Target, an SCP2 domain-containing protein: MNIIELTKKAVELANRDEKLKEKIKNTVVTIVMLCKNGEDQAFTFSVDKGEMSFSEKKLENPDFQFEISKKDYFNLMTGKAFGMVLMATGKMKITKGTWVEINKIATPLGIIPKLGKQIASKEQVYEG

Starting binder, a 76-residue minibinder: QDNKENAKKVFKTLDILDGGSPDDKDEEAKKINKVFKEARKELREFVKKNPGKKFSVEELFEKYFEIIKKKLKALQ

Predicted complex (target, then binder):
Amino acid sequence: MNIIELTKKAVELANRDEKLKEKIKNTVVTIVMLCKNGEDQAFTFSVDKGEMSFSEKKLENPDFQFEISKKDYFNLMTGKAFGMVLMATGKMKITKGTWVEINKIATPLGIIPKLGKQIASKEQVYEG
Amino acid sequence: QDNKENAKKVFKTLDILDGGSPDDKDEEAKKINKVFKEARKELREFVKKNPGKKFSVEELFEKYFEIIKKKLKALQ
């Protein structure tokens, strides 16, 4: 599968996890991942009171926006890179939103790459 | 007691975001997970050693990333 299909599947698995849905039942947030390398590509993650959704379109006014390379996004979602290492080394950065507010999205930010790693351990995933 | 509250928020967030599996079989992942654990411990000690200073959540995250960067360089 490609990385877009992996991301969609990770979101689907998240929506089946009742413990996760309880943790985010009061969360309303939008997050854009702006993947930069040549032609820009953006992914929008939305949480609406326990339900996650994914779109390949850039939301204009997200609550949070991150910048990351396409390669680093692939590595993050397949479990080859750690998000906090990417943040600490400047390979991923917040360009909209603040660290003061980051705890509101910590659960979605932590779980989606973990689910991506689980899928990638069972199925072939390719860049591109 | 602003320091205590801000530190609690940061550590709660780090417990979620650092979320690498402690039973990850990849040797590189084990090293990185150890860096996270040591960096959290070092951040706690930093806060304890500065009880008269007020740290914002942003300053605590910046300090944490500084510690991680130093520990990652030491692995090379």

The site is largely helical and hydrophobic. Binder helix 1 lies against target M84, N103, A106 and L109, helix 2 covers F82, M84 and V85, and helix 3 reaches from M84 and A88 across to W99, V100 and I102. A binder loop residue, D24, forms a salt bridge with target K117. All structures and binding changes here are computed predictions, not measurements.

## Mutant 1

I16V/L17A/E58D is expected to be a weaker binder than the starting template. Shortening binder L17 in helix 1 removes its contact with target M84, a plausible cost, and the D24 salt bridge disappears. Binder V16 adds target T107 and D58 hydrogen-bonds to the target V100 backbone, apparently without compensating.

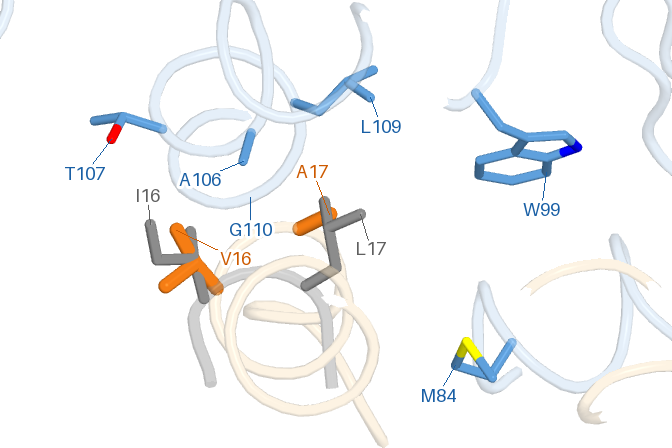
L17A and I16V near target M84, A106, T107 and L109, with old side chains gray, new ones orange and target residues blue. These views use one predicted model apiece and draw its polar contacts as dashes; the text goes by what most predictions agree on, which may be fewer bonds.

## Mutant 2

D18M/F36L underperforms the template in silico. In helix 2, binder F36 spans target F82, M84 and V85, whereas leucine only grazes M84. Binder M18 finds no lasting partner, so losing the ring's broad hydrophobic coverage is the likelier cause.

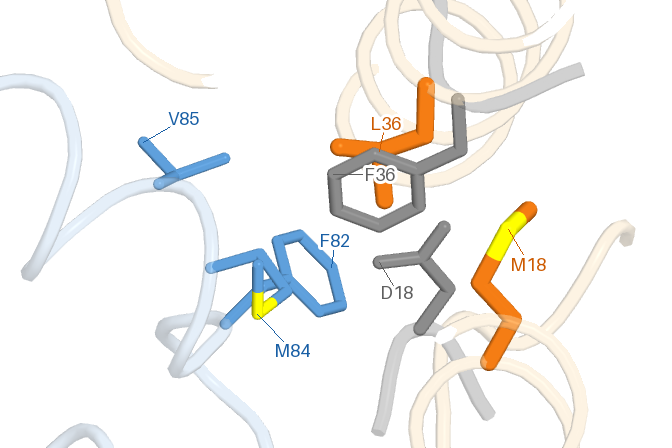
F36L and D18M with target F82, M84 and V85.

## Mutant 3

D24Q/A29Y/I32Y is computed to be strongly unfavorable. Both new helix 2 tyrosines keep contact with target F82, and Y32 adds V85. Neutral Q24 gives up target K117, which pairs with binder D26 instead. In helix 3, F61 loses target I102 and Y64 loses M84, suggesting that the added bulk shifts the binder.

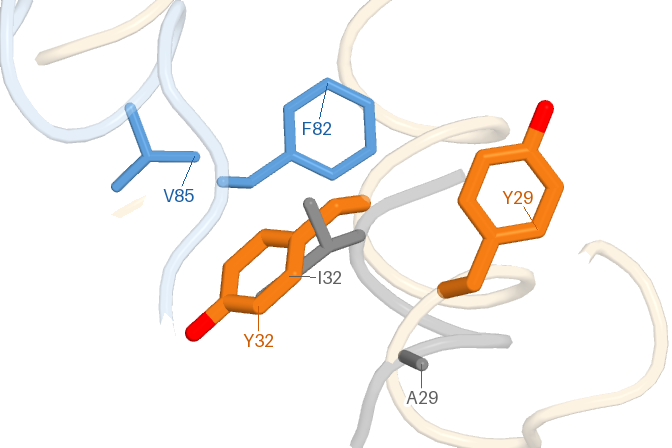
I32Y and A29Y beside target F82 and V85.

## Mutant 4

L17M/D18Y/D24R is expected to hurt considerably. Binder M17 trades target M84 for I102, while Y18 settles against G83 and M84. R24 reverses the charge that paired with target K117, and binder V57 leaves target V100. Charge and repacking may both contribute.

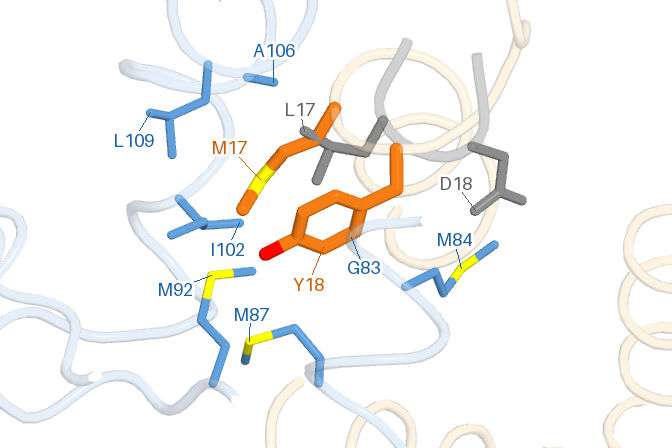
L17M and D18Y with target G83, M84, I102, A106 and L109.

## Mutant 5

G20Y/L72Y is predicted to strengthen binding and becomes the template. Binder G20 in helix 1 has no stable contact, but tyrosine lies across target T107, G110 and I111. Having no side chain, G110 leaves room for a flat ring against the target helix. Binder Y72 touches target V85 just as leucine does, so Y20 probably supplies the gain, though the edits are not separated. Target K117 switches from binder D24 to D26, so the original salt bridge appears dispensable.

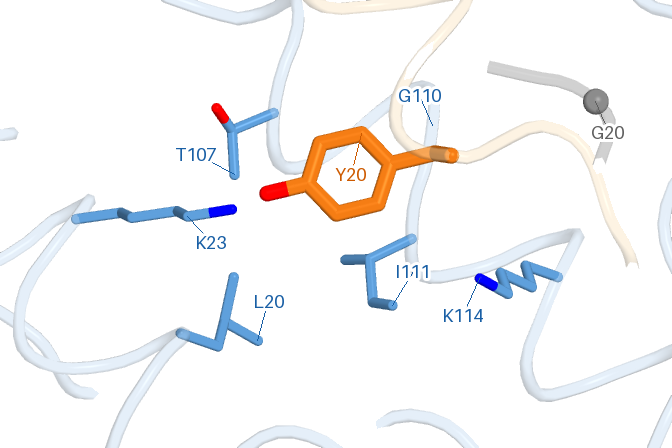
G20Y near target K23, T107, G110, I111 and K114, with the old binder laid onto the new pose.

## Mutant 6

T13F/K69R/Y72L outperforms the template in silico. In helix 1, binder T13 touches target I102 and N103. Phenylalanine keeps both and extends to M84, A106 and L109, plausibly burying more hydrophobic surface, while its backbone hydrogen-bonds to N103. In helix 3, K69 only brushes target A88, whereas arginine rests on it and hydrogen-bonds to its backbone. Position 72 returns to leucine, still on target V85. The credit cannot be divided, and the new template carries T13F/G20Y/K69R.

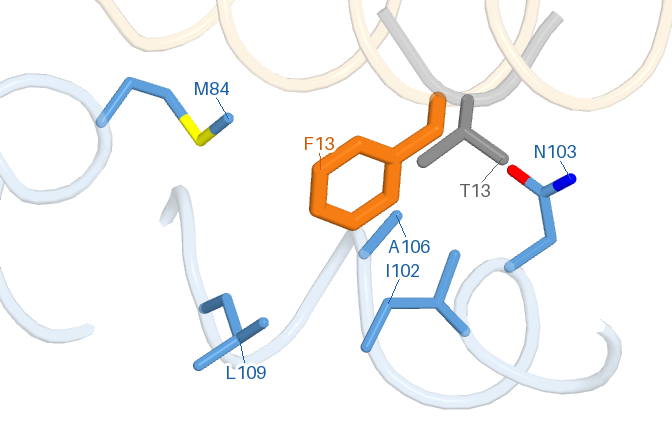
T13F among target M84, I102, N103, A106 and L109.

## Mutant 7

K12I/I16Y/E58R is predicted to weaken binding. The branched binder I12 nearly loses target N103, which the longer lysine reaches. Y16 keeps target A106 and adds a hydrogen bond to T107, while R58 stays on target W99. With contacts both gained and lost, the cause is unclear.

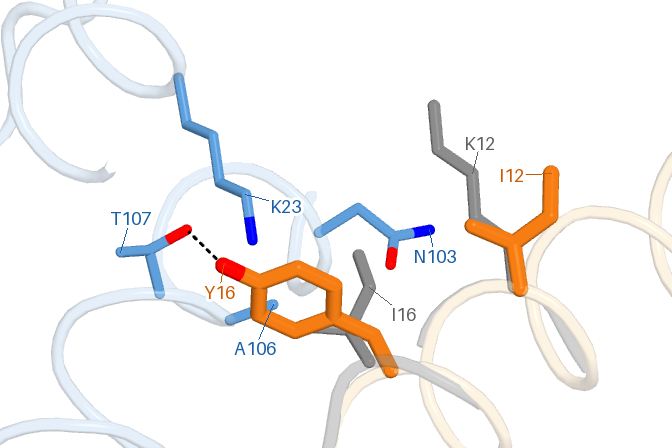
I16Y and K12I near target N103, A106 and T107.

## Mutant 8

D23E/Y64R/F65W is expected to be a much weaker binder. In helix 3, binder Y64 leans on target M84, but arginine scarcely reaches it and brings charge near a hydrophobic patch. W65 keeps phenylalanine's target partners, M84, M87, A88 and W99, though its bulk may fit less well. Loop position 23 stays out of contact.

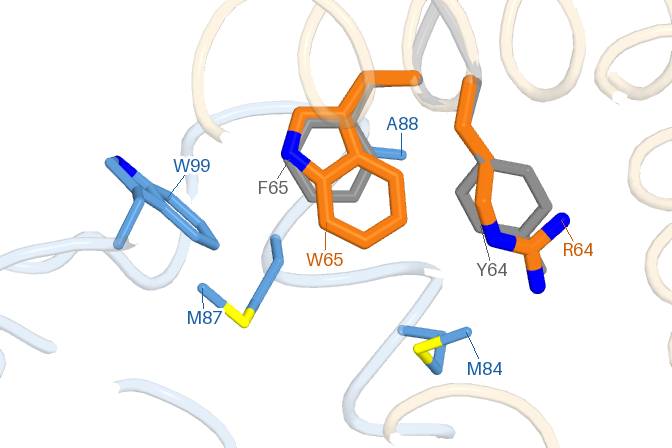
F65W and Y64R with target M84, M87, A88 and W99.

## Mutant 9

F61M/Y64W/F65L underperforms by a wide margin in silico. Binder M61 keeps target W99 but loses I102, W64 hardly meets M84, and L65 loses M84 and W99. Changing these helix 3 aromatics together probably loosens the whole hydrophobic face.

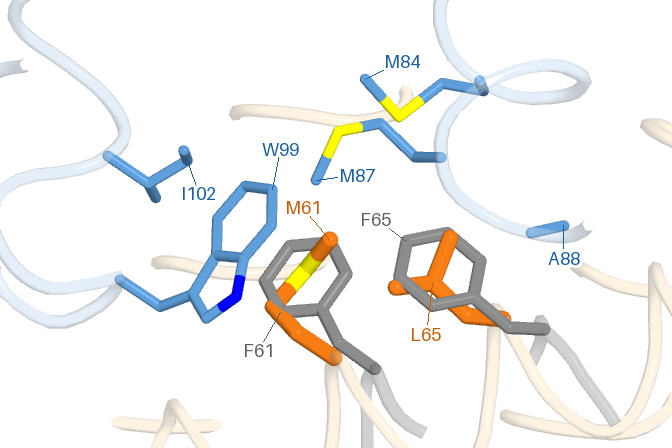
F65L and F61M with target M84, M87, A88, W99 and I102.

## Mutant 10

I16S/I32Y/F65S is computed to be unfavorable. Small, polar binder S65 retains only target A88, leaving M84, M87 and W99. That loss likely outweighs a new hydrogen bond from S16 to the target A106 backbone and the reach of Y32 to target V85.

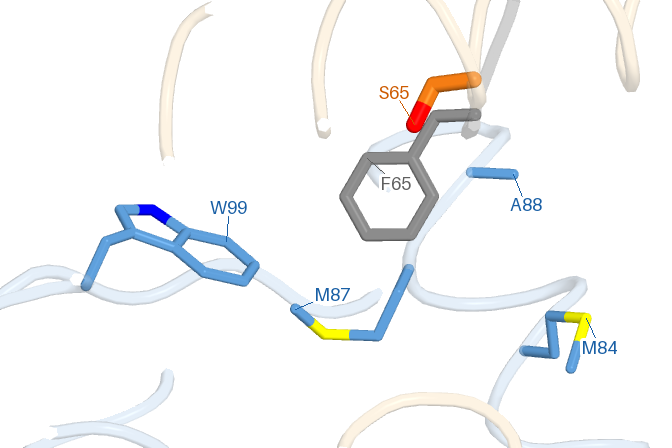
F65S facing target M84, M87, A88 and W99.

## Mutant 11

F36M/F65S is expected to hurt. Binder M36 holds target F82 and V85 but not M84, and S65 again touches only A88. Both edits take a ring off target M84, a reasonable explanation that does not distinguish between them.

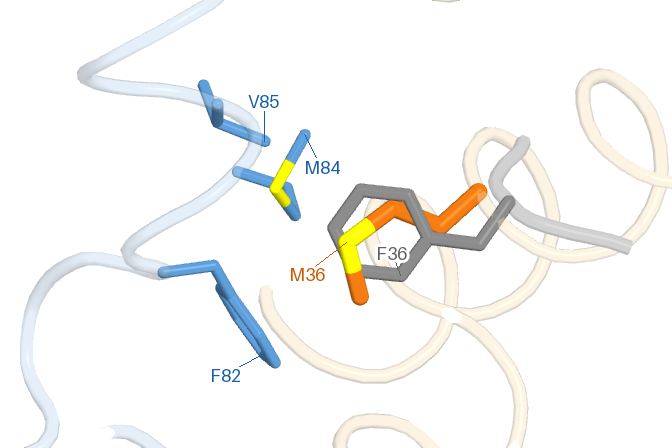
F36M beside target F82, M84 and V85.

## Mutant 12

For K12F/Y64F, the prediction is weaker binding. Binder F12 still meets target N103, and F64 still meets M84, so the contacts do not explain the result. The lost lysine charge or tyrosine hydroxyl could matter.

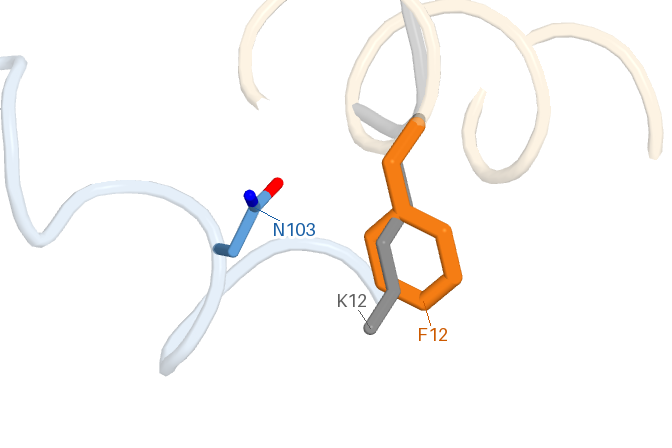
K12F next to target N103.

## Mutant 13

I16T/G19S/R69L is computed to be about neutral, and the template stays. Binder T16 keeps target A106, while S19 gives up only a faint contact with K114. L69 loses the hydrogen bond to target A88 but sits against A88 and T89, suggesting that this bond is replaceable.

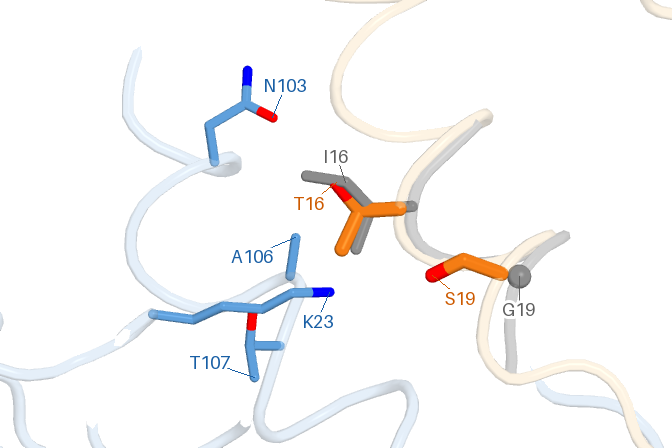
I16T and G19S with target K23, N103, A106 and T107.

## Mutant 14

K12L/F65L roughly matches the template in silico and is not kept. Binder L12 preserves contact with target N103. L65 holds target M87 and A88 but loses M84 and W99, perhaps offset by new contacts such as binder L17 on target A106. Leucine is thus tolerated here, which points to the other edits, or their combination, in mutant 9.

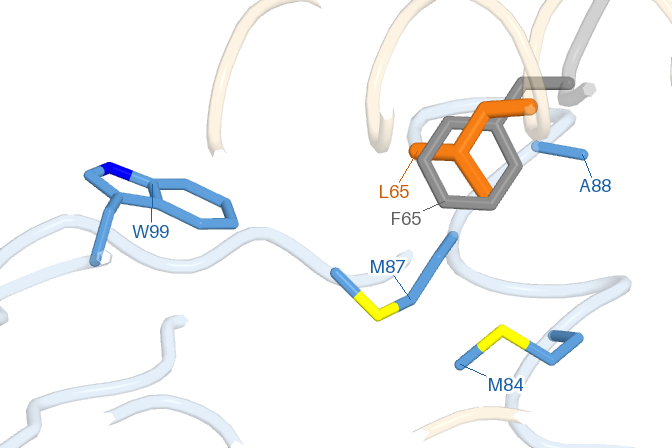
F65L facing target M84, M87, A88 and W99.

## Mutant 15

Y20W/R69Y is predicted to weaken binding sharply. In the template, binder Y20 hydrogen-bonds to target K23 and covers T107, G110, I111 and K114. Tryptophan loses all of these and merely skims F82, so the larger ring may not fit there. Binder Y69 also exchanges target A88 for T89.

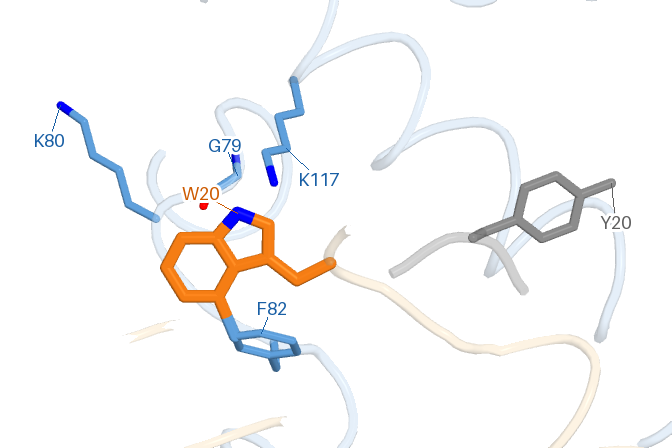
Y20W near target G79, K80, F82 and K117, with the old binder laid onto the new pose.

## Mutant 16

I32M/F61W is expected to make little difference, leaving the template unchanged. Binder M32 stays on target F82. W61 keeps target W99 and I102 and picks up M84 as binder F65 releases it, so the packing seems redistributed rather than increased.

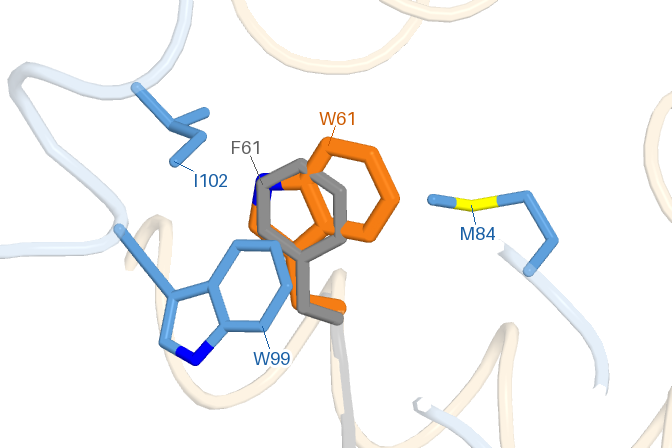
F61W with target M84, W99 and I102.

## Mutant 17

Y20A/S56T/R69K underperforms in silico. Binder A20 touches only target G110, giving up T107, I111, K114 and the K23 hydrogen bond, which is probably the main cost. K69 contacts target A88 and T89 without arginine's hydrogen bond, and loop position 56 remains off the interface.

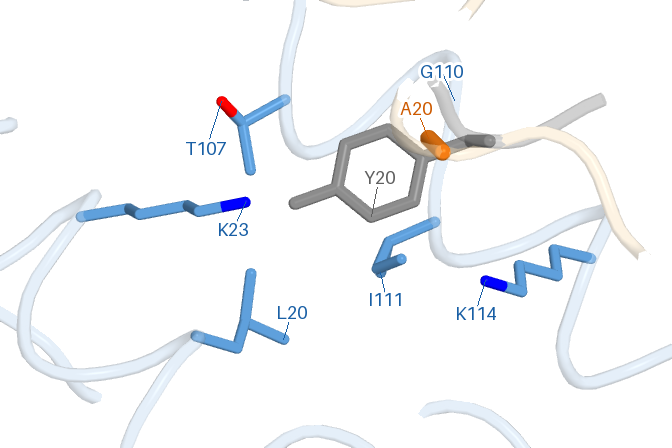
Y20A near target K23, T107, G110, I111 and K114.

## The resulting design

Mutant 6, carrying T13F/G20Y/K69R relative to the start, is the best overall and is expected to be a much stronger binder than the starting design, with a confidently predicted interface.

Final binder: QDNKENAKKVFKFLDILDGYSPDDKDEEAKKINKVFKEARKELREFVKKNPGKKFSVEELFEKYFEIIRKKLKALQ

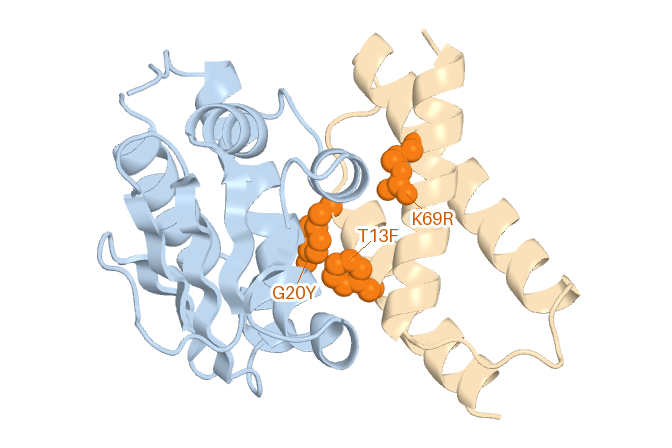
The final complex, target pale blue and binder pale orange, with the T13F, G20Y and K69R side chains as orange spheres.

## What this target wants

The predictions favor broad hydrophobic coverage with hydrogen bonds at its edges, although every mutant combines edits and single-position preferences are inferred. On binder helix 1, they favor phenylalanine at 13, reaching target M84, I102, A106 and L109, supported by leucine at 17. At 20 they favor tyrosine, with its ring over target G110 and a hydrogen bond to K23.

On helices 2 and 3, they favor F36 across target F82, M84 and V85, an aromatic at 61 against W99 and I102, Y64 on M84, and phenylalanine or leucine at 65. Binder R69 bonds to the target A88 backbone, but leucine there is tolerated, as are threonine at 16 and methionine at 32.

The predictions argue against alanine or tryptophan at binder position 20, serine at 65, removing the ring at 36, replacing Y64, and withdrawing several side chains from target M84 at once.